User: The target is an acylphosphatase-like domain-containing protein from unclassified Bacteroidota.

Target sequence: MSMKKLPSPASFTNTRDHVRINLSGAFSPNVNILFEVYRKAIDLQLRGSVKKQAENQTQILIEGNSGDIESFMKWITILTEKQEKSIKVEKPEVWINYQDFRIINSIK

Starting nanobody: QVQLVESGGGLVRTGGSLRLSCAASGSDVNIVMAKWYRQAPGLQREWIATIFIKGLLSYASSVEGRFTGSRENEETVYLYLNNLEPEDTAVYYCEVFLAKDRRDYWGQGTQVTVSS

The two are predicted to dock like this:
């Protein structure tokens, strides 16, 4: 019986990754973007944060399994097209190693 | 009736370069995410690159630094293959996720053959 553990195919999804997502533009009054992002991140077992950076600017940081990040990315893109939002995605240079996912409120 | 066509494969010598194209046709196509895979004879299909149309690119470690993905427009993405080696010989596949109907589509593949 072989005890050799084969490496996973390098096809996707078993590496950790992290991304920063910046959303620009207004959401309709009945969309709570901070809460929607929080719920989706929890559902996908992602860590990180979401906050309002300015009146029409939302920043999302997510860290986790690359496949779960992919699912989040598909979801947020569909959400922003429905809301006519602009989205920008990038890789941060710094790895933070978040321990949970949280909403970061500004003062007040 | 969306059709996805990969093209740009061929025979090239070691150290050579190719540009693969993945084009979606149909009305109002908008590629949100494109992924490139390859399958060598007798091996499992391997993910090699992901192009997120809104600015994110990632690569498998086996091709990082040699392969570059880019978006031409809403309907077309490219994969530039540089410094090719015989181990890169495979059928290359593109999978796209379209915003219009929120579905993934696959092409038939394009053969890349790298000779010594």
């Amino acid at each position: 019986m072989s005890m050799k553990k084969l490496p996973s195919p390098a096809s996707f999804t078993n590496t950790r990754d992290h991304v920063r997502i910046n959303l620009s533009g207004a959401f309709s009054p009945n969309v709570n973007i901070l809460f929607e992002v929080y719920r989706k991140a929890i559902d996908l077992q992602l860590r990180g944060s979401v906050k309002k950076q300015a009146e029409n600017q939302t920043q999302i940081l997510i860290e986790g399994n690359s496949g779960d990040i992919e699912s989040f990315m598909k979801w947020i893109t569909i959400l922003t097209e429905k809301q006519e939002k602009s989205i920008k995605v990038e890789k941060p240079e710094v790895w933070i190693n978040y321990q949970d996912f949280r909403i970061i409120n500004s003062i007040k | 009736q969306v059709q996805l066509v990969e093209s740009g494969g061929g025979l090239v010598r070691t150290g050579g370069s190719l540009r693969l194209s993945c084009a979606a046709s149909g009305s109002d196509v908008n590629i949100v995410m494109a992924k490139w895979y390859r399958q060598a004879p007798g091996l499992q299909r391997e993910w090699i690159a992901t192009i997120f149309i809104k600015g994110l690119l990632s690569y498998a470690s086996s091709v990082e630094g040699r392969f570059t993905g880019s978006r031409e427009n809403e309907e077309t993405v490219y994969l530039y293959l540089n410094n090719l080696e015989p181990e890169d010989t495979a059928v290359y596949y593109c999978e796209v996720f379209l915003a219009k109907d929120r579905r993934d589509y696959w092409g038939q593949g394009t053969q890349v053959t790298v000779s010594s």

Expert: Every structure and binding effect discussed here is computed, not measured.

User: The first round makes K35Q and F52G. Binder Lys35 forms a salt bridge with target Glu70, and binder Phe52 rests against target Met73, Thr77 and Val89. Is predicted binding up, down or flat?

Expert: Down, so the starting design stays. The variant cannot be placed reliably on the target. Removing the charge pair, the aromatic ring or both could be responsible.

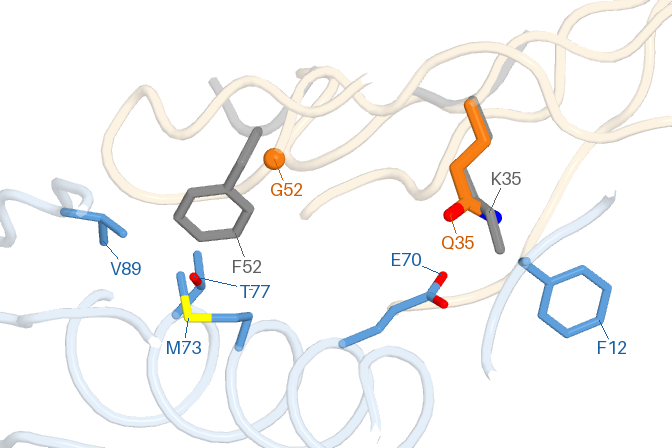
K35Q and F52G are overlaid on the earlier pose near target Glu70 and Met73, with old side chains gray, new ones orange and target residues blue. Each close-up shows one of several predicted models, with close polar atoms joined by dashes; only those that persist from model to model count as bonds in the text.

User: Next come F52Y and D101T. Binder Phe52 has those same contacts, while Asp101 has no steady partner. Is predicted binding lost?

Expert: No, it's gained, and both substitutions carry forward. Tyr52 keeps target Met73, which binder Met33 now also touches, and binder Trp47 gains a backbone hydrogen bond to target Ser11. Thr101 makes no lasting contact, so tyrosine seems the likelier cause, though neither change is isolated.

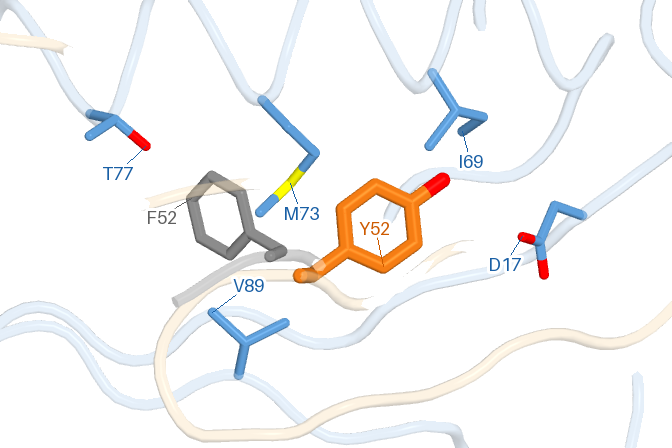
F52Y is shown with target Met73, Thr77 and Val89.

User: Binder Tyr52 touches target Met73, and binder Ile53 touches target Ile87 and Val89. Assume Y52K and I53T are introduced. Is binding predicted to drop?

Expert: Yes, it's predicted to drop sharply, and the pair is discarded. No dependable pose emerges. Lysine may fit poorly against the nonpolar methionine, but this round cannot separate the substitutions.

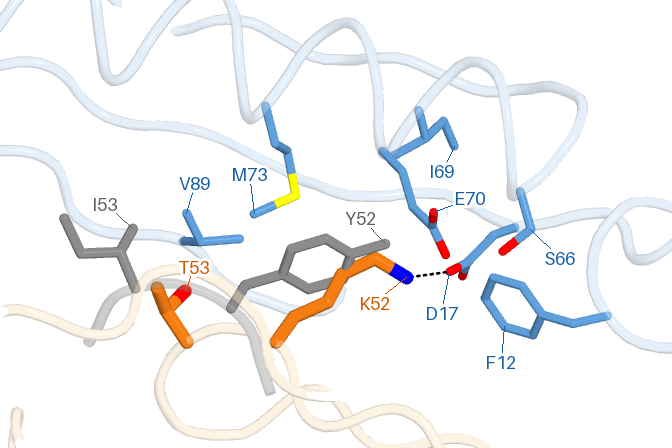
Y52K and I53T appear with target Glu70, Met73 and Val89.

User: Binder Ser58 hydrogen-bonds to target Asp17 and Lys91, and binder Arg102 lies against target Ile78. For S58N with R102A, which way does predicted binding move?

Expert: Neither way, so neither is kept. Asn58 retains both hydrogen bonds and Ala102 still reaches target Ile78, which probably explains the tolerance.

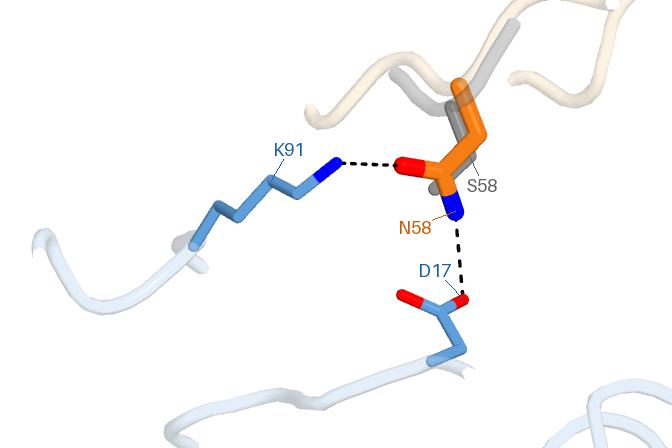
S58N is shown with target Asp17 and Lys91.

User: Binder Gly55, in CDR2, has no stable contact. Does G55D send predicted binding up, down or leave it flat?

Expert: Up, making this the best design so far. Asp55 only grazes target Val89. Elsewhere, binder Ile53 gains target Met73, and binder Asp104 is no longer close to the similarly charged target Glu70. The benefit may be indirect, perhaps from replacing a flexible glycine.

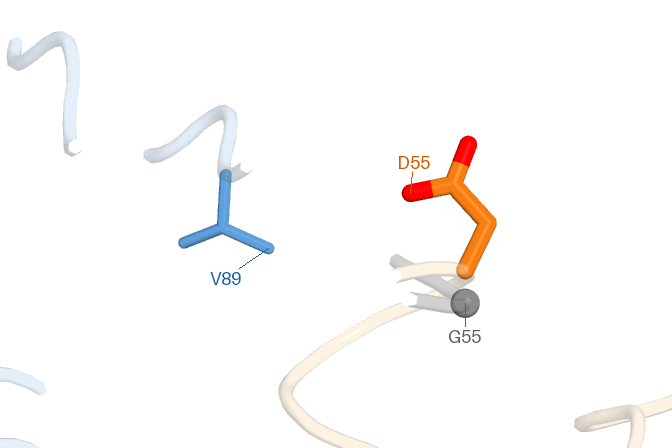
G55D appears beside target Val89.

User: Binder Ile53 contacts target Met73, Ile87 and Val89, while binder Leu56 contacts target Val19, Val89, Glu90 and Lys91. Is predicted binding lost with I53T and L56H?

Expert: No, it's gained, and both are kept. Thr53 hydrogen-bonds to the backbone of target Val89. His56 retains leucine's contacts and adds hydrogen bonds to target Asp17 and the His18 backbone. Binder Asp55 now pairs backbones with target Lys91, though it nears the target's acidic Glu90. Polar side chains plausibly suit these strands because backbone groups are available for bonding, but the credit belongs to the pair.

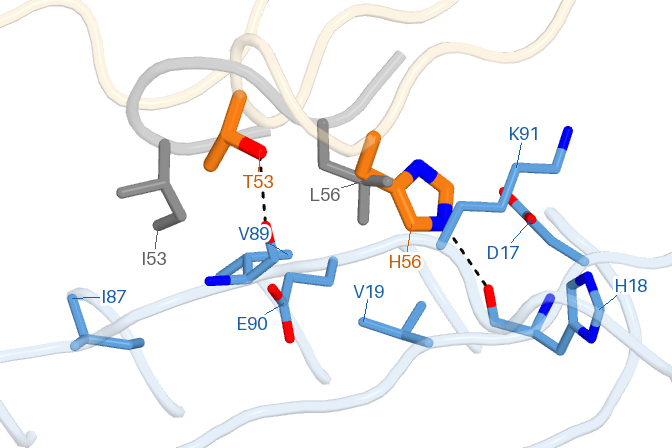
I53T and L56H are shown with target Asp17, His18, Val89 and Lys91.

User: Binder Arg102 touches target Ile78 near the target's similarly charged Lys82. Assuming R102Y, is binding predicted to drop?

Expert: No, it's predicted to stay level, and arginine remains. Tyr102 keeps the isoleucine contact, and removing the apparent repulsion seems to matter little.

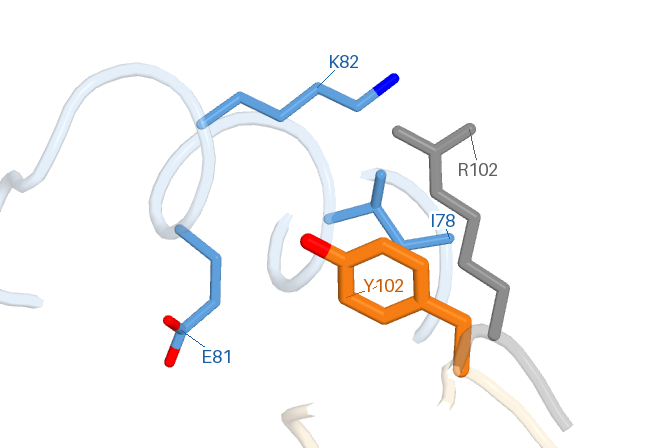
R102Y appears with target Ile78, Glu81 and Lys82.

User: Binder Ala99, in CDR3, sits against Thr77 and Ile78 on a target helix. What direction does predicted binding take with A99N?

Expert: There is no real change, so alanine stays. Asn99 trades that packing for a hydrogen bond to target Glu81, while binder His56 loses its bond to target Asp17. The gains and losses may cancel.

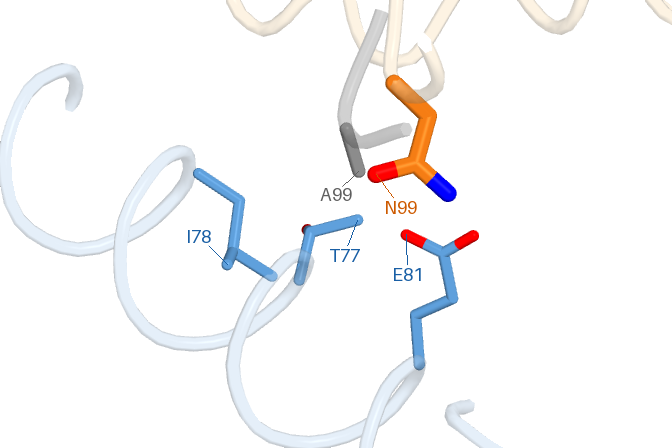
A99N is shown with target Thr77, Ile78 and Glu81.

User: Binder Arg103 has no consistent target partner. With R103M, is predicted binding up, down or flat?

Expert: Flat, and it isn't adopted. Met103 finds no partner either, suggesting this position contributes little.

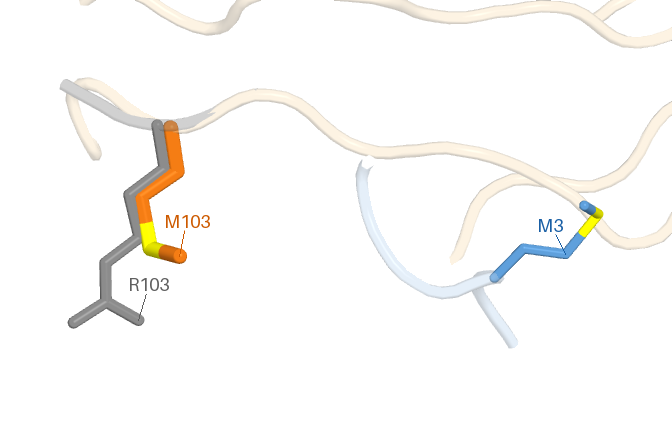
R103M appears with target Met3.

User: Binder Thr53 touches target Val89 and bonds to its backbone. Is predicted binding lost with T53G?

Expert: No, it's preserved, though threonine stays. Gly53 gives up both interactions, and binder Asp55 loses its backbone bond to target Lys91. Compensation may come from Asp55 leaving target Glu90 and binder Tyr52 reaching target Val19.

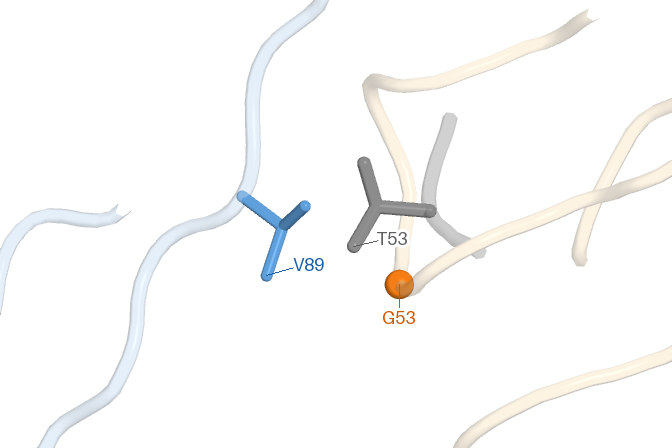
T53G is shown beside target Val89.

User: Binder Asp55 touches target Glu90 and bonds to target Lys91. Binder His56 bonds to target Asp17 and His18 while lying against the strands. Suppose D55E and H56L are introduced. Is binding predicted to drop?

Expert: Yes, it's predicted to fall steeply, so both are rejected. Glu55 has no steady contact, and Leu56 keeps most of the packing but neither hydrogen bond. Binder Thr53 and Leu57 also lose their bonds to the target. The collapse of this network likely explains the decline, without showing which substitution triggers it.

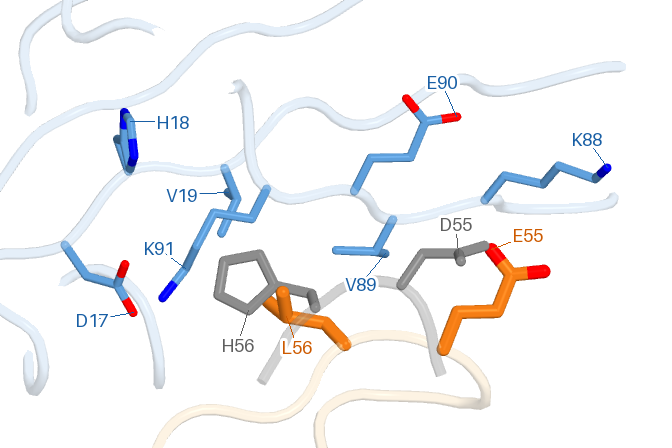
D55E and H56L appear with target Asp17, His18, Glu90 and Lys91.

User: Binder Met33, in CDR1, rests on target Met73 and Lys74, and binder His56 has its strand contacts. For M33E with H56E, which way does predicted binding go?

Expert: Far downward, and neither is kept. The pose is too uncertain to assign contacts. Glu56 might be repelled by target Asp17 and Glu90, and Glu33 might bury a charge where methionine fitted.

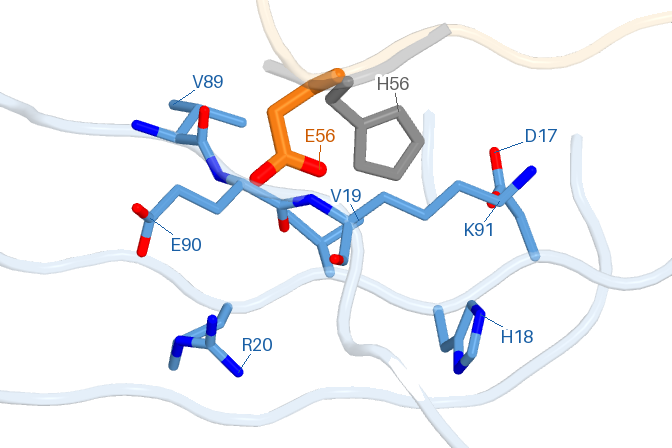
H56E is overlaid on the earlier pose near target Asp17, His18 and Glu90.

User: Binder Met33 again starts against target Met73 and Lys74. Is predicted binding up, down or flat with M33L?

Expert: Flat, so methionine remains. Leu33 touches target Glu70 and Lys74, and binder Tyr52 bonds to that glutamate's backbone. Another nonpolar side chain apparently serves equally well.

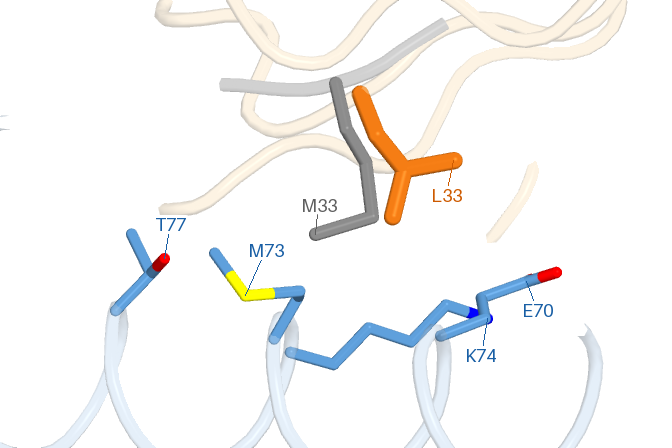
M33L is shown with target Glu70, Met73 and Lys74.

User: Binder Asp55 meets target Glu90 and pairs backbones with target Lys91. Is predicted binding lost with D55E alone?

Expert: No, it's preserved, and aspartate stays. Glu55 keeps both interactions, although binder Ser58 loses its bond to target Asp17. This points to H56L as the main problem in the earlier pairing, at least alongside Glu55.

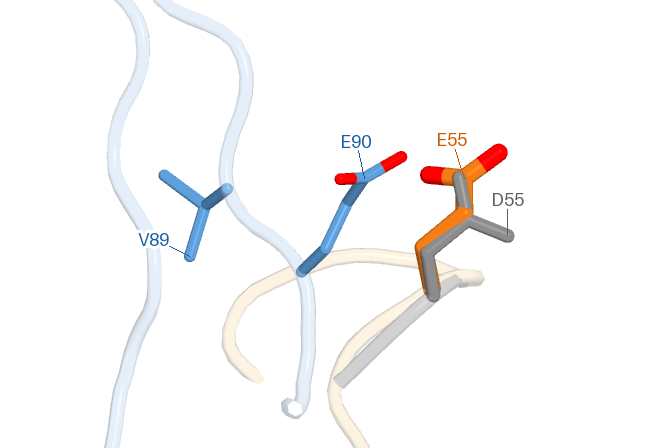
D55E appears with target Val89 and Glu90.

User: Binder Ser58 bonds to target Asp17 and Lys91. If S58T is introduced, is binding predicted to drop?

Expert: No, it's predicted to hold level, and serine remains. Thr58 merely leans on target Lys91, and binder Leu57 loses its backbone bond to that lysine. The contacts don't explain why these losses cost so little.

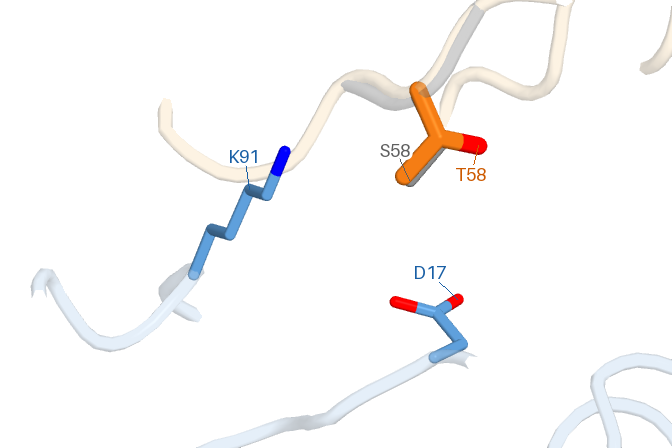
S58T is shown with target Asp17 and Lys91.

User: Binder Val32 contacts target Thr77, and binder Lys100 just brushes target Glu81. For V32H with K100Y, what is the direction of any predicted change in binding?

Expert: There is essentially none, and neither carries forward. His32 still meets target Thr77, while Tyr100 has no lasting contact. Both positions seem permissive.

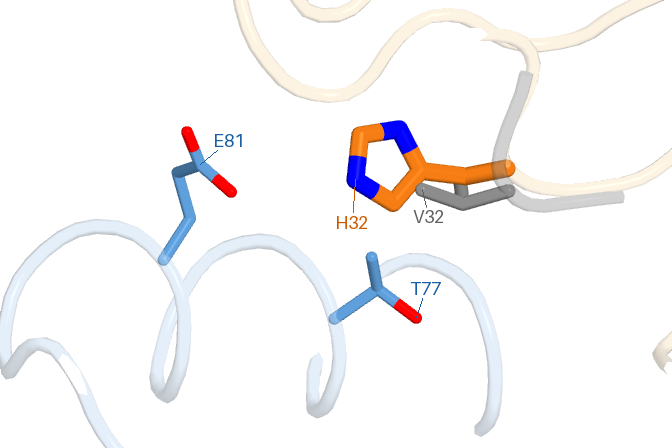
V32H appears with target Thr77 and Glu81.

User: Binder Tyr52 touches target Met73, and binder Leu57 bonds through its backbone to target Lys91. With Y52W and L57Y, is predicted binding up, down or flat?

Expert: Down by a lot, so the best design so far stands. Trp52 adds target Ile69 and Glu70 to its contacts, but Tyr57 loses the backbone bond, and binder Trp47 loses its bond to target Ser11. Extra bulk at either position may push the interface out of alignment.

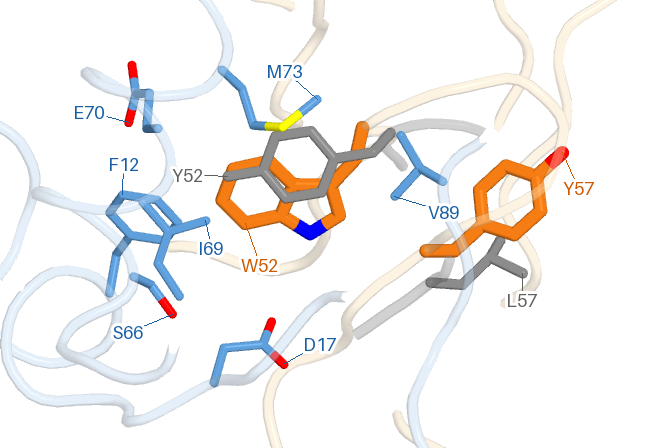
Y52W and L57Y are shown with target Ile69, Glu70 and Met73.

User: Binder Met33 lies on target Met73 and Lys74, and binder Lys100 skims target Glu81. Is predicted binding lost with M33L and K100S?

Expert: No, it's preserved, and neither is adopted. Leu33 repeats its earlier contacts, Ser100 has no steady partner, and binder His56 loses its bond to target Asp17. Since M33L alone is also neutral, binder Lys100 probably adds little.

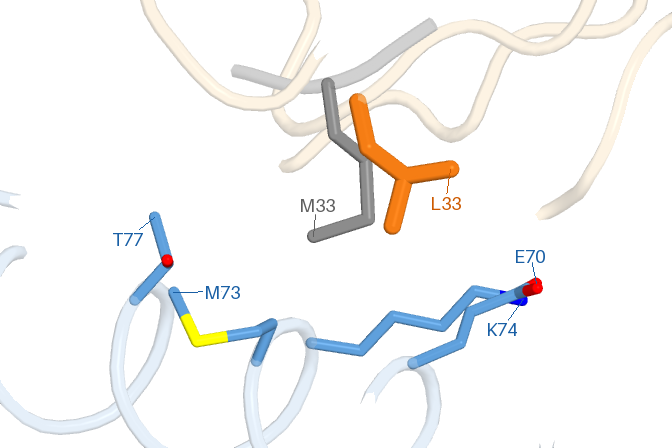
M33L appears with target Glu70, Met73, Lys74 and Thr77.

User: Which design is best overall?

Expert: The one carrying F52Y, I53T, G55D, L56H and D101T. It is predicted to bind far better than the start, with a confidently modelled interface.

Final sequence: QVQLVESGGGLVRTGGSLRLSCAASGSDVNIVMAKWYRQAPGLQREWIATIYTKDHLSYASSVEGRFTGSRENEETVYLYLNNLEPEDTAVYYCEVFLAKTRRDYWGQGTQVTVSS

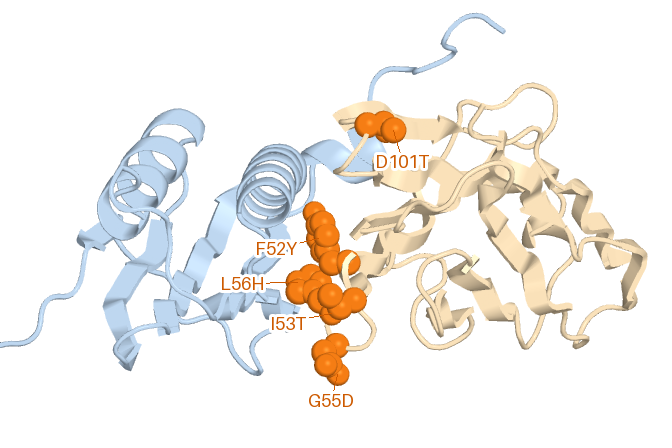
The final complex shows the target in pale blue and the binder in pale orange, with substituted side chains as orange spheres.

User: What does this target want from a binder?

Expert: The predictions favor a CDR2 that both packs and hydrogen-bonds along target Asp17 to Val19 and Val89 to Lys91. In the binder, that means histidine at 56, aspartate or glutamate at 55, and tyrosine at 52 against target Met73. Individual hydrogen bonds appear dispensable, and binder positions 53 and 58 accept other small side chains.

Against the target helix, they favor methionine or leucine at binder position 33. The model also retains salt bridges from binder Lys35 to target Glu70 and from binder Asp104 to target Lys74, with binder Phe97 on target Ile78 and binder Trp47 on target Phe12, though none is tested alone. Binder positions 32, 99, 100, 102 and 103 tolerate the changes tried without benefit.

The warnings all come from paired substitutions. The predictions disfavor glycine, lysine or tryptophan at binder position 52 and leucine or glutamate at 56, while the accompanying K35Q, M33E and L57Y remain suspect.